Biochemist: The target is the ribosomal silencing factor RsfS from Pediococcus: MNNEEKLELIVKAADSKRAENTVVLNVREISTLADYFIITSADSNRQVGAIADEILEKAKENNLEIRRIEGQRAAEWILIDLGDIVINVFQSDQRKYYNLEKLWSQADAVETTDWITE

The starting minibinder is: SQEEIELENPMNYARMLAREVLGAADHISQEIYEENVEIIRDLIREIRAFGRERAEEVLEEVEELLEKVKEKIEEKAAQ

The predicted pose of the binder on its target:
């Protein structure tokens, strides 16, 4: 799968569990850690966990390597590292507190409207 | 257990945020750097309050990451 196909897969997986405010950032030119960051959120820790579980399930079904998962137990801020793509699933208050979007404010946003059925 | 999860949260978040700030260091303002370092310092204080040997390895890693960030920011400011 190319990166666009992976981004679509992940965004749709999150959307299927009603993730809110999903943002995709192209960090290829400003980070050595990944090419894309995906940031999404939900109001409850249970829903955060469900979003992460769906992303992981879809990644496994499509033979994507999962390099690292952090924070899954508490489900306040879950990081899923797929190599070129890193996904951050936040509980809504934690998203506001850590504000990774401000940290990466120079990244170009990738358009996701066709992938979200809102 | 719930207690183990509570102990691991600040350790996980300190490492996660420190890595994010290091990755962004070439492209962030002094203000954004200082805001994020303060959050990491708050997490470090929580980790130290646990008084656990396991936490020392995480603290060493986080402090090393913060030192690398500081070096990048100072290099940028000197240019």
């Amino acid at each position: 799968m190319n990166n666009e196909e992976k981004l679509e897969l992940i965004v749709k997986a999150a959307d299927s569990k009603r993730a809110e405010n999903t943002v995709v950032l192209n960090v290829r030119e400003i980070s050595t850690l990944a090419d894309y960051f995906i940031i999404t959120s939900a109001d409850s820790n249970r829903q955060v966990g469900a979003i992460a579980d769906e992303i992981l399930e879809k990644a496994k079904e499509n033979n994507l390597e999962i390099r690292r998962i952090e924070g899954q137990r508490a489900a306040e801020w879950i990081l899923i590292d797929l190599g070129d793509i890193v996904i951050n699933v936040f509980q809504s208050d934690q998203r506001k507190y850590y504000n990774l979007e401000k940290l990466w404010s120079q990244a170009d946003a990738v358009e996701t409207t066709d992938w979200i059925t809102e | 257990s719930q207690e183990e999860i509570e102990l691991e949260n600040p350790m996980n978040y300190a490492r996660m945020l420190a890595r994010e700030v290091l990755g962004a260091a070439d492209h962030i303002s002094q203000e954004i750097y200082e805001e994020n370092v303060e959050i990491i310092r708050d997490l470090i204080r929580e980790i130290r309050a646990f008084g656990r040997e396991r936490a020392e390895e995480v603290l060493e890693e986080v402090e090393e990451l913060l030192e690398k960030v500081k070096e990048k920011i100072e290099e940028k400011a000197a240019q």

Structural biologist: All structures here are modeled, and the effects on binding are estimates untested by experiment.

Biochemist: If the binder gets A24L and I32V, would you call it stronger or weaker?

Structural biologist: Much weaker, by prediction. Binder A24 originally rests against target L103 and W104, and binder I32 against L103. The variant has no reliable pose, so either crowding by leucine or lost reach with valine could be responsible.

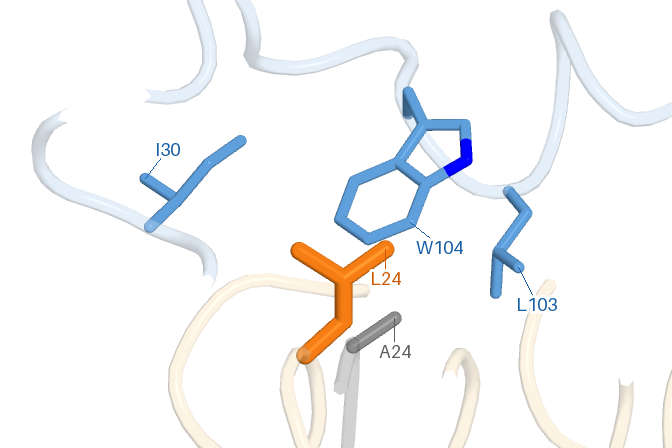
A24L beside target I30, L103 and W104, with the old side chain gray, the new one orange and target residues blue. In every panel, a dashed line is a polar contact in that particular model; the text follows the consensus of the predictions, so the two can differ.

Biochemist: Do E20L and A24M do anything to binding?

Structural biologist: Yes, predicted binding falls sharply. Binder E20 touches target L100 and hydrogen-bonds to W104, but the variant cannot be placed confidently. Enlarging A24 is a shared suspect, though never isolated.

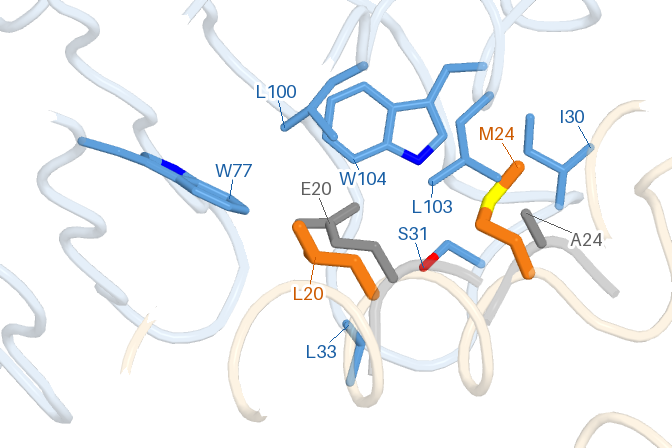
E20L and A24M near target L33, L100, L103 and W104.

Biochemist: Do N12Q and I28R favor or disfavor binding?

Structural biologist: They strongly disfavor it in the model, leaving no dependable pose. Binder N12 only grazes target E70 and G71, while the binder's loop residue I28 packs against target L103, a greasy partner probably unsuited to arginine.

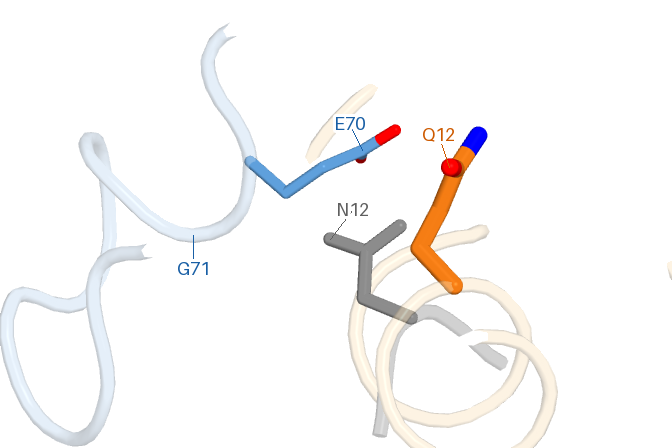
N12Q, laid onto the earlier design's pose, near target E70 and G71.

Biochemist: Would you estimate that E20I with E38K improves, impairs or maintains binding?

Structural biologist: It likely improves it, and both join the working design. Position 20, in the binder's first helix, trades its hydrogen bond for packing against target L33, W77 and W104, plausibly a better match for that hydrophobic surface. Binder G23 and H27 gain hydrogen bonds to the backbone of target T32 and E29, respectively, while binder V21 and A24 lose contacts. Residue 38 has no steady partner either way.

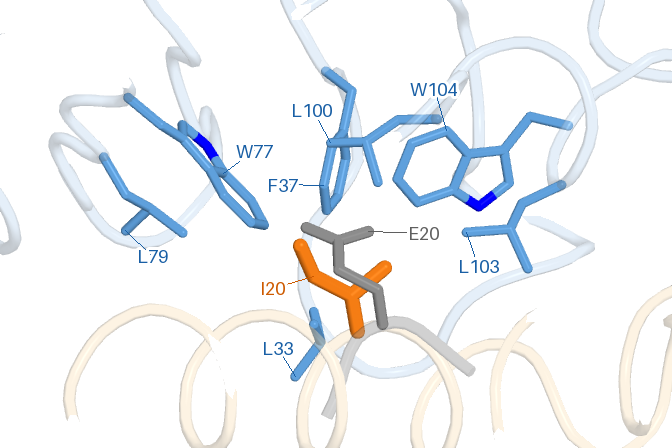
E20I among target L33, F37, W77, L100 and W104.

Biochemist: Suppose I order I39L with L43E. Is it better or worse than the working design?

Structural biologist: Far worse, the prediction says. In the binder's second helix, L39 keeps target Y97 but loses Y98. Binder E43 hydrogen-bonds to that tyrosine, which leucine only brushed, but a polar contact may be a poor substitute for packing.

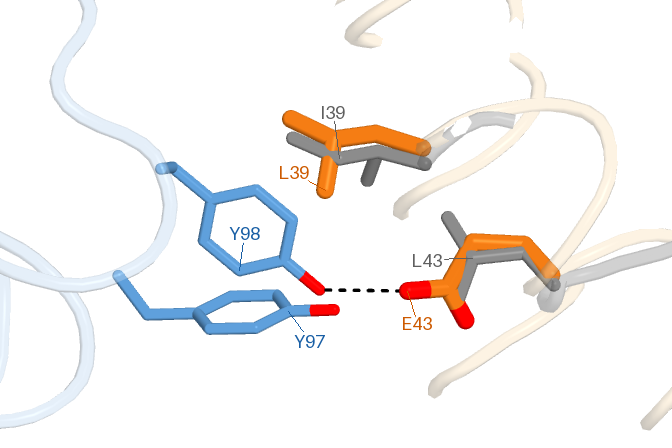
I39L and L43E beside target Y97 and Y98.

Biochemist: Do I5S and I20K make the association less stable?

Structural biologist: Yes, much less in the model, with no trustworthy pose. Serine shortens the side chain lying against target R73 and A74, and lysine probably brings a charge among target L33, W77 and W104.

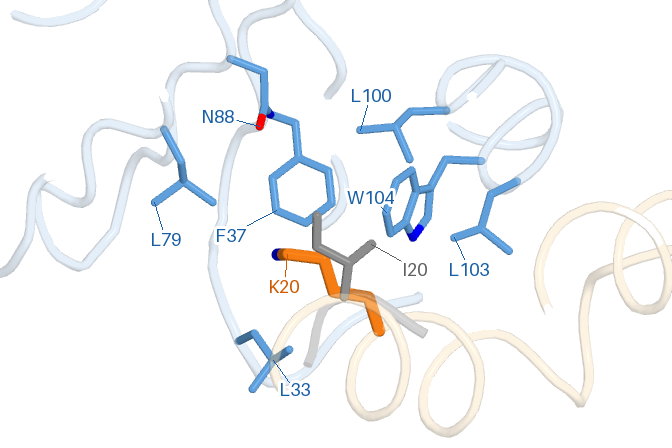
I20K near target L33, F37, L100 and W104.

Biochemist: With G23Q and N36W, is the binder stronger or weaker?

Structural biologist: Predicted to be far weaker, without a convincing pose. Binder G23 bonds backbone to backbone with target T32, and binder N36 skims target L103. Either larger replacement might obstruct that approach.

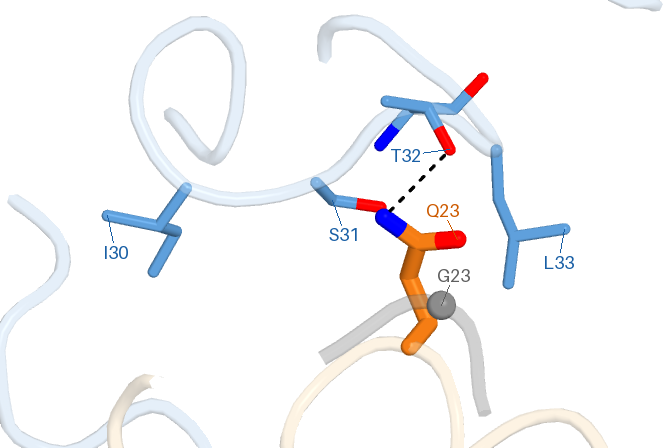
G23Q beside target I30, S31, T32 and L33.

Biochemist: Is there any effect from E4K and I20V?

Structural biologist: Yes, a large computed weakening. Binder residue 4 loses its salt bridge to target R73. The shorter V20 keeps target W104 but loses L33 and W77, suggesting it underfills the site.

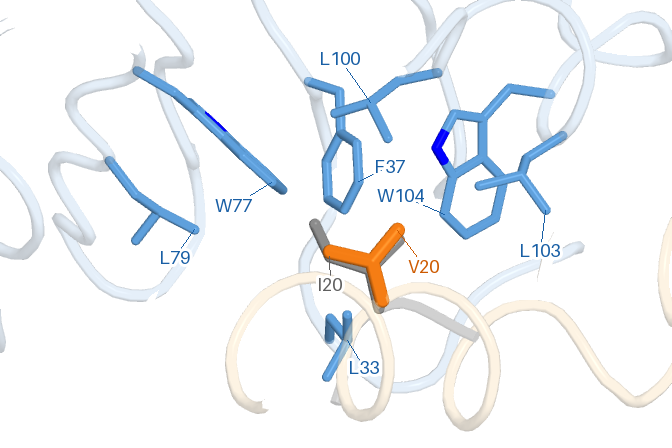
I20V among target L33, W77 and W104.

Biochemist: Comment on whether Y13T and L17K favor binding.

Structural biologist: They are expected to disfavor it greatly. Binder Y13 hydrogen-bonds to target E76 and packs against W77 and Y98; threonine instead makes a backbone hydrogen bond with target E70. Binder residue 17 shifts from target Y98 to W77, perhaps an awkward setting for a charge, and binder E8 loses its salt bridge.

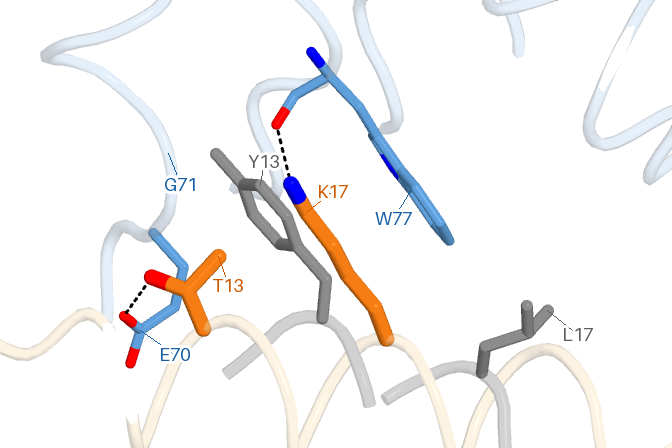
Y13T and L17K near target E70, G71 and W77, with the old binder laid onto the new pose.

Biochemist: What is your estimate for E8K and E31S?

Structural biologist: They likely impair binding severely. Binder E8 pairs with target R73, whereas lysine loses that contact and may be repelled. Binder residue 31 gives up only a glancing touch on target K102.

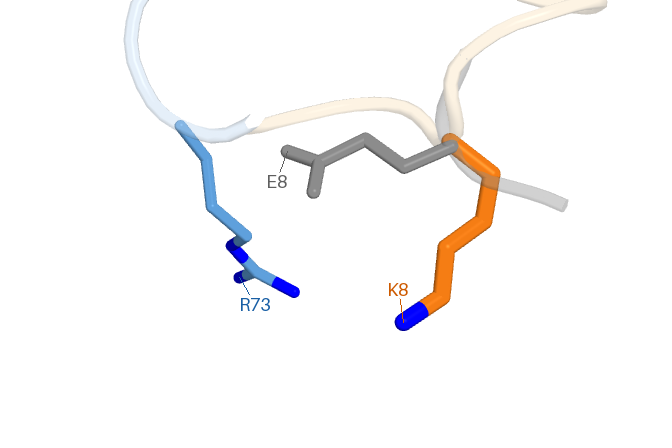
E8K beside target R73.

Biochemist: Would an E4M and I5L variant bind better or worse?

Structural biologist: Predicted binding drops a long way. Methionine cannot form binder E4's salt bridge with target R73, and binder L5 keeps R73 but loses target A74. Either loss could loosen the first helix's beginning.

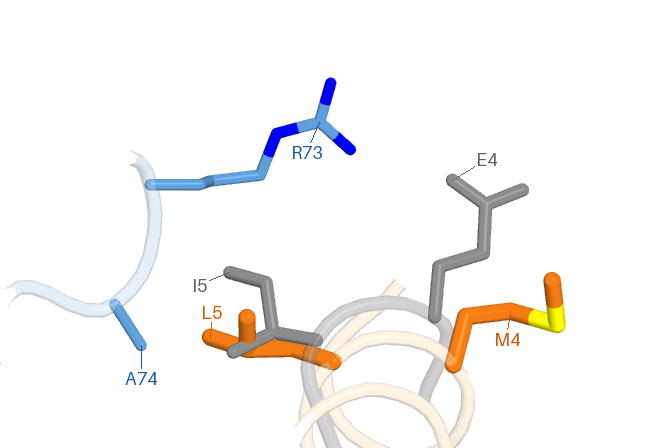
I5L and E4M beside target R73 and A74.

Biochemist: Do N12T and Y13S destabilize the complex?

Structural biologist: No, it is predicted to be far more stable, and both changes carry forward. Binder T12 now packs against target E70. Binder S13 keeps target W77 and hydrogen-bonds to Y98, while binder N9 takes over the bond to target E76 and touches A74. Binder L17 also reaches W77. Removing the bulky ring may let the helix settle, though neither change is isolated.

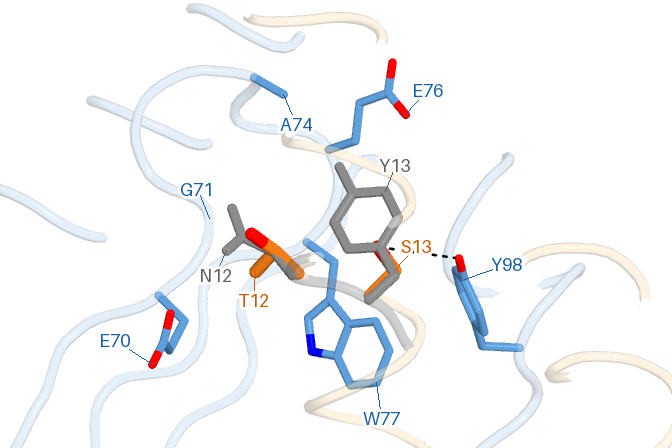
Y13S and N12T near target E70, E76, W77 and Y98.

Biochemist: Would S1P and I5V give a stronger or weaker binder?

Structural biologist: Weaker, as modeled. Binder V5 still touches target R73 and A74, and the binder's first residue still just brushes R73. The contacts don't explain the drop.

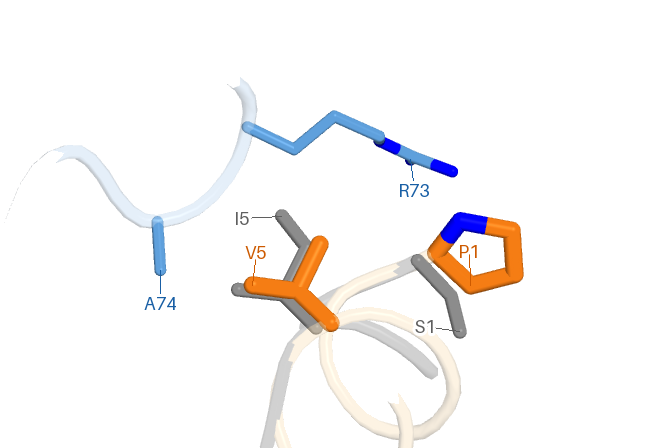
I5V and S1P near target R73 and A74.

Biochemist: Do P10L and L17F alter binding at all?

Structural biologist: Yes, they strengthen it in the prediction, and both are kept. Binder F17 retains target W77 and Y98 and adds L100, so its ring seems to fill that hydrophobic patch. Binder L43 now packs against Y98 too. Position 10 has no steady target contact, but replacing proline could help the helix.

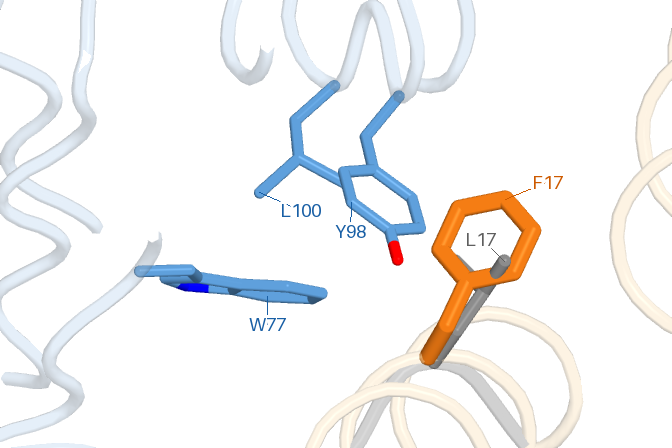
L17F among target W77, Y98 and L100.

Biochemist: Are S13T and R19Y favorable or unfavorable?

Structural biologist: Unfavorable, by prediction. Binder T13 adds packing on target Y98 while binder L43 loses it. Tyrosine at 19 reaches target L33 and removes a like charge near target R68, but forfeits the salt bridge with target E70, which may matter more.

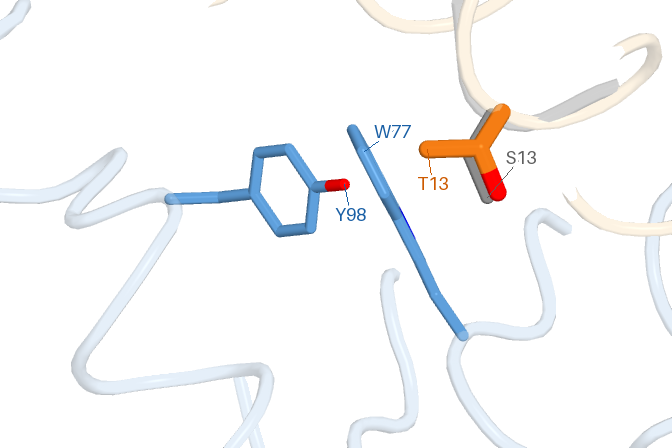
S13T beside target W77 and Y98.

Biochemist: Do F17W and I20M improve, impair or maintain binding?

Structural biologist: They likely impair it greatly. Binder W17 adds target L103, but binder M20 keeps only target F37 and L100, losing L33, W77 and W104. Binder G23 and H27 lose their bonds to target T32 and E29, suggesting the helix sits differently.

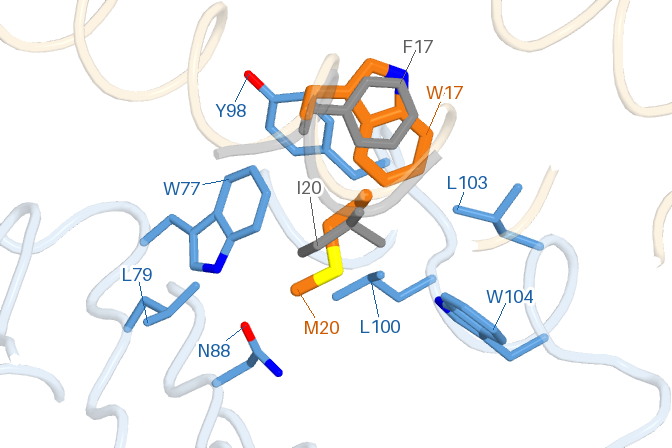
I20M and F17W near target W77, L100, L103 and W104.

Biochemist: If I order E8M with A24D, should I expect better or worse?

Structural biologist: Expect worse binding. Binder M8 loses the salt bridge to target R73. Binder D24 keeps target L103 and adds hydrogen bonds to target S31 and W104, so something larger than alanine can fit, but the pair is a net loss.

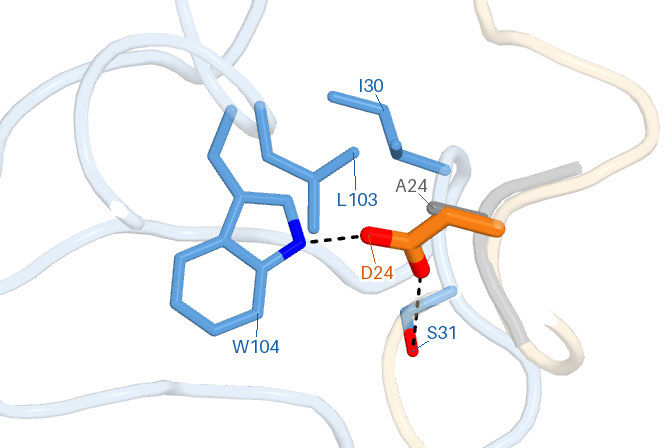
A24D near target S31, L103 and W104.

Biochemist: Do M16V and G23S make the association less stable?

Structural biologist: No, predicted stability is about the same, and the working design stays unchanged. Binder V16 keeps target E70 and W77 but loses L79. Binder S23 swaps the backbone bond with target T32 for a hydrogen bond to S31 and packing on L33. Binder R19 loses both its salt bridge and its like-charged neighbor. These exchanges may cancel.

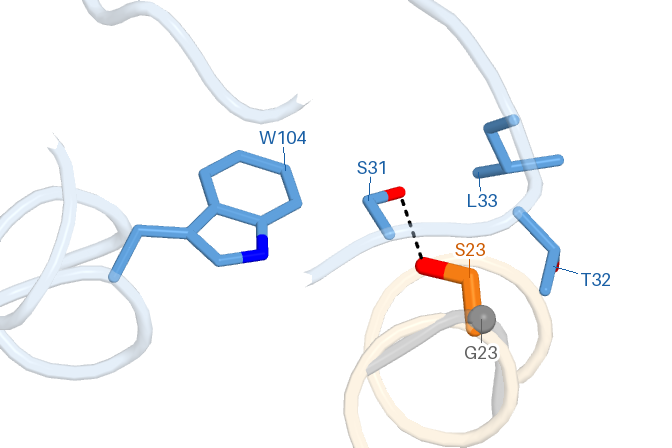
G23S beside target S31, T32, L33 and W104.

Biochemist: Which design comes out best?

Structural biologist: The one carrying P10L, N12T, Y13S, L17F, E20I and E38K, predicted to bind far better than the start: SQEEIELENLMTSARMFARIVLGAADHISQEIYEENVKIIRDLIREIRAFGRERAEEVLEEVEELLEKVKEKIEEKAAQ

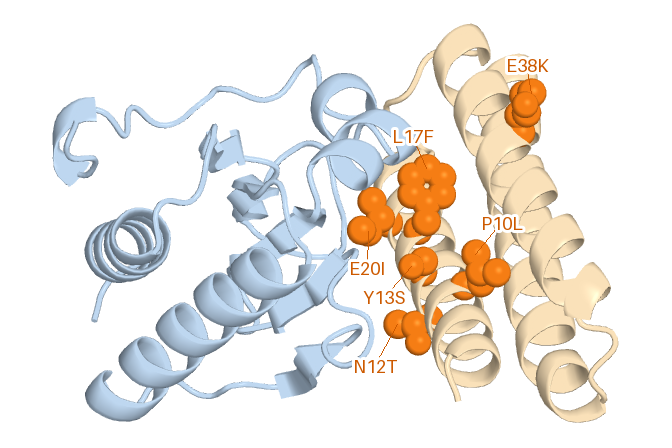
The final complex, with the target pale blue, the binder pale orange and side chains that differ from the start as orange spheres.

Biochemist: So what does this target want from a binder?

Structural biologist: The predictions favor a hydrophobic center on the binder's first helix: F17 against target W77, Y98 and L100, and I20 against target L33, F37, W77, L100 and W104. Nearby, they favor the small polar pair T12 and S13, with binder N9 bonding to target E76. Binder positions 16 and 23 appear to tolerate valine and serine together.

Around that center, they favor binder A24, I28 and I32 on target L103, and binder I39 and L43 on target Y98. At the edges, binder I5 lies against target R73 and A74, and binder E8, R19 and E35 pair with target R73, E70 and K102, respectively.

They argue against losing the binder's acids at 4 and 8, putting charge at 17, 28 or 43, replacing I20, or adding much bulk at 23 and 24. Since every round pairs its changes, these single-position preferences remain inferences.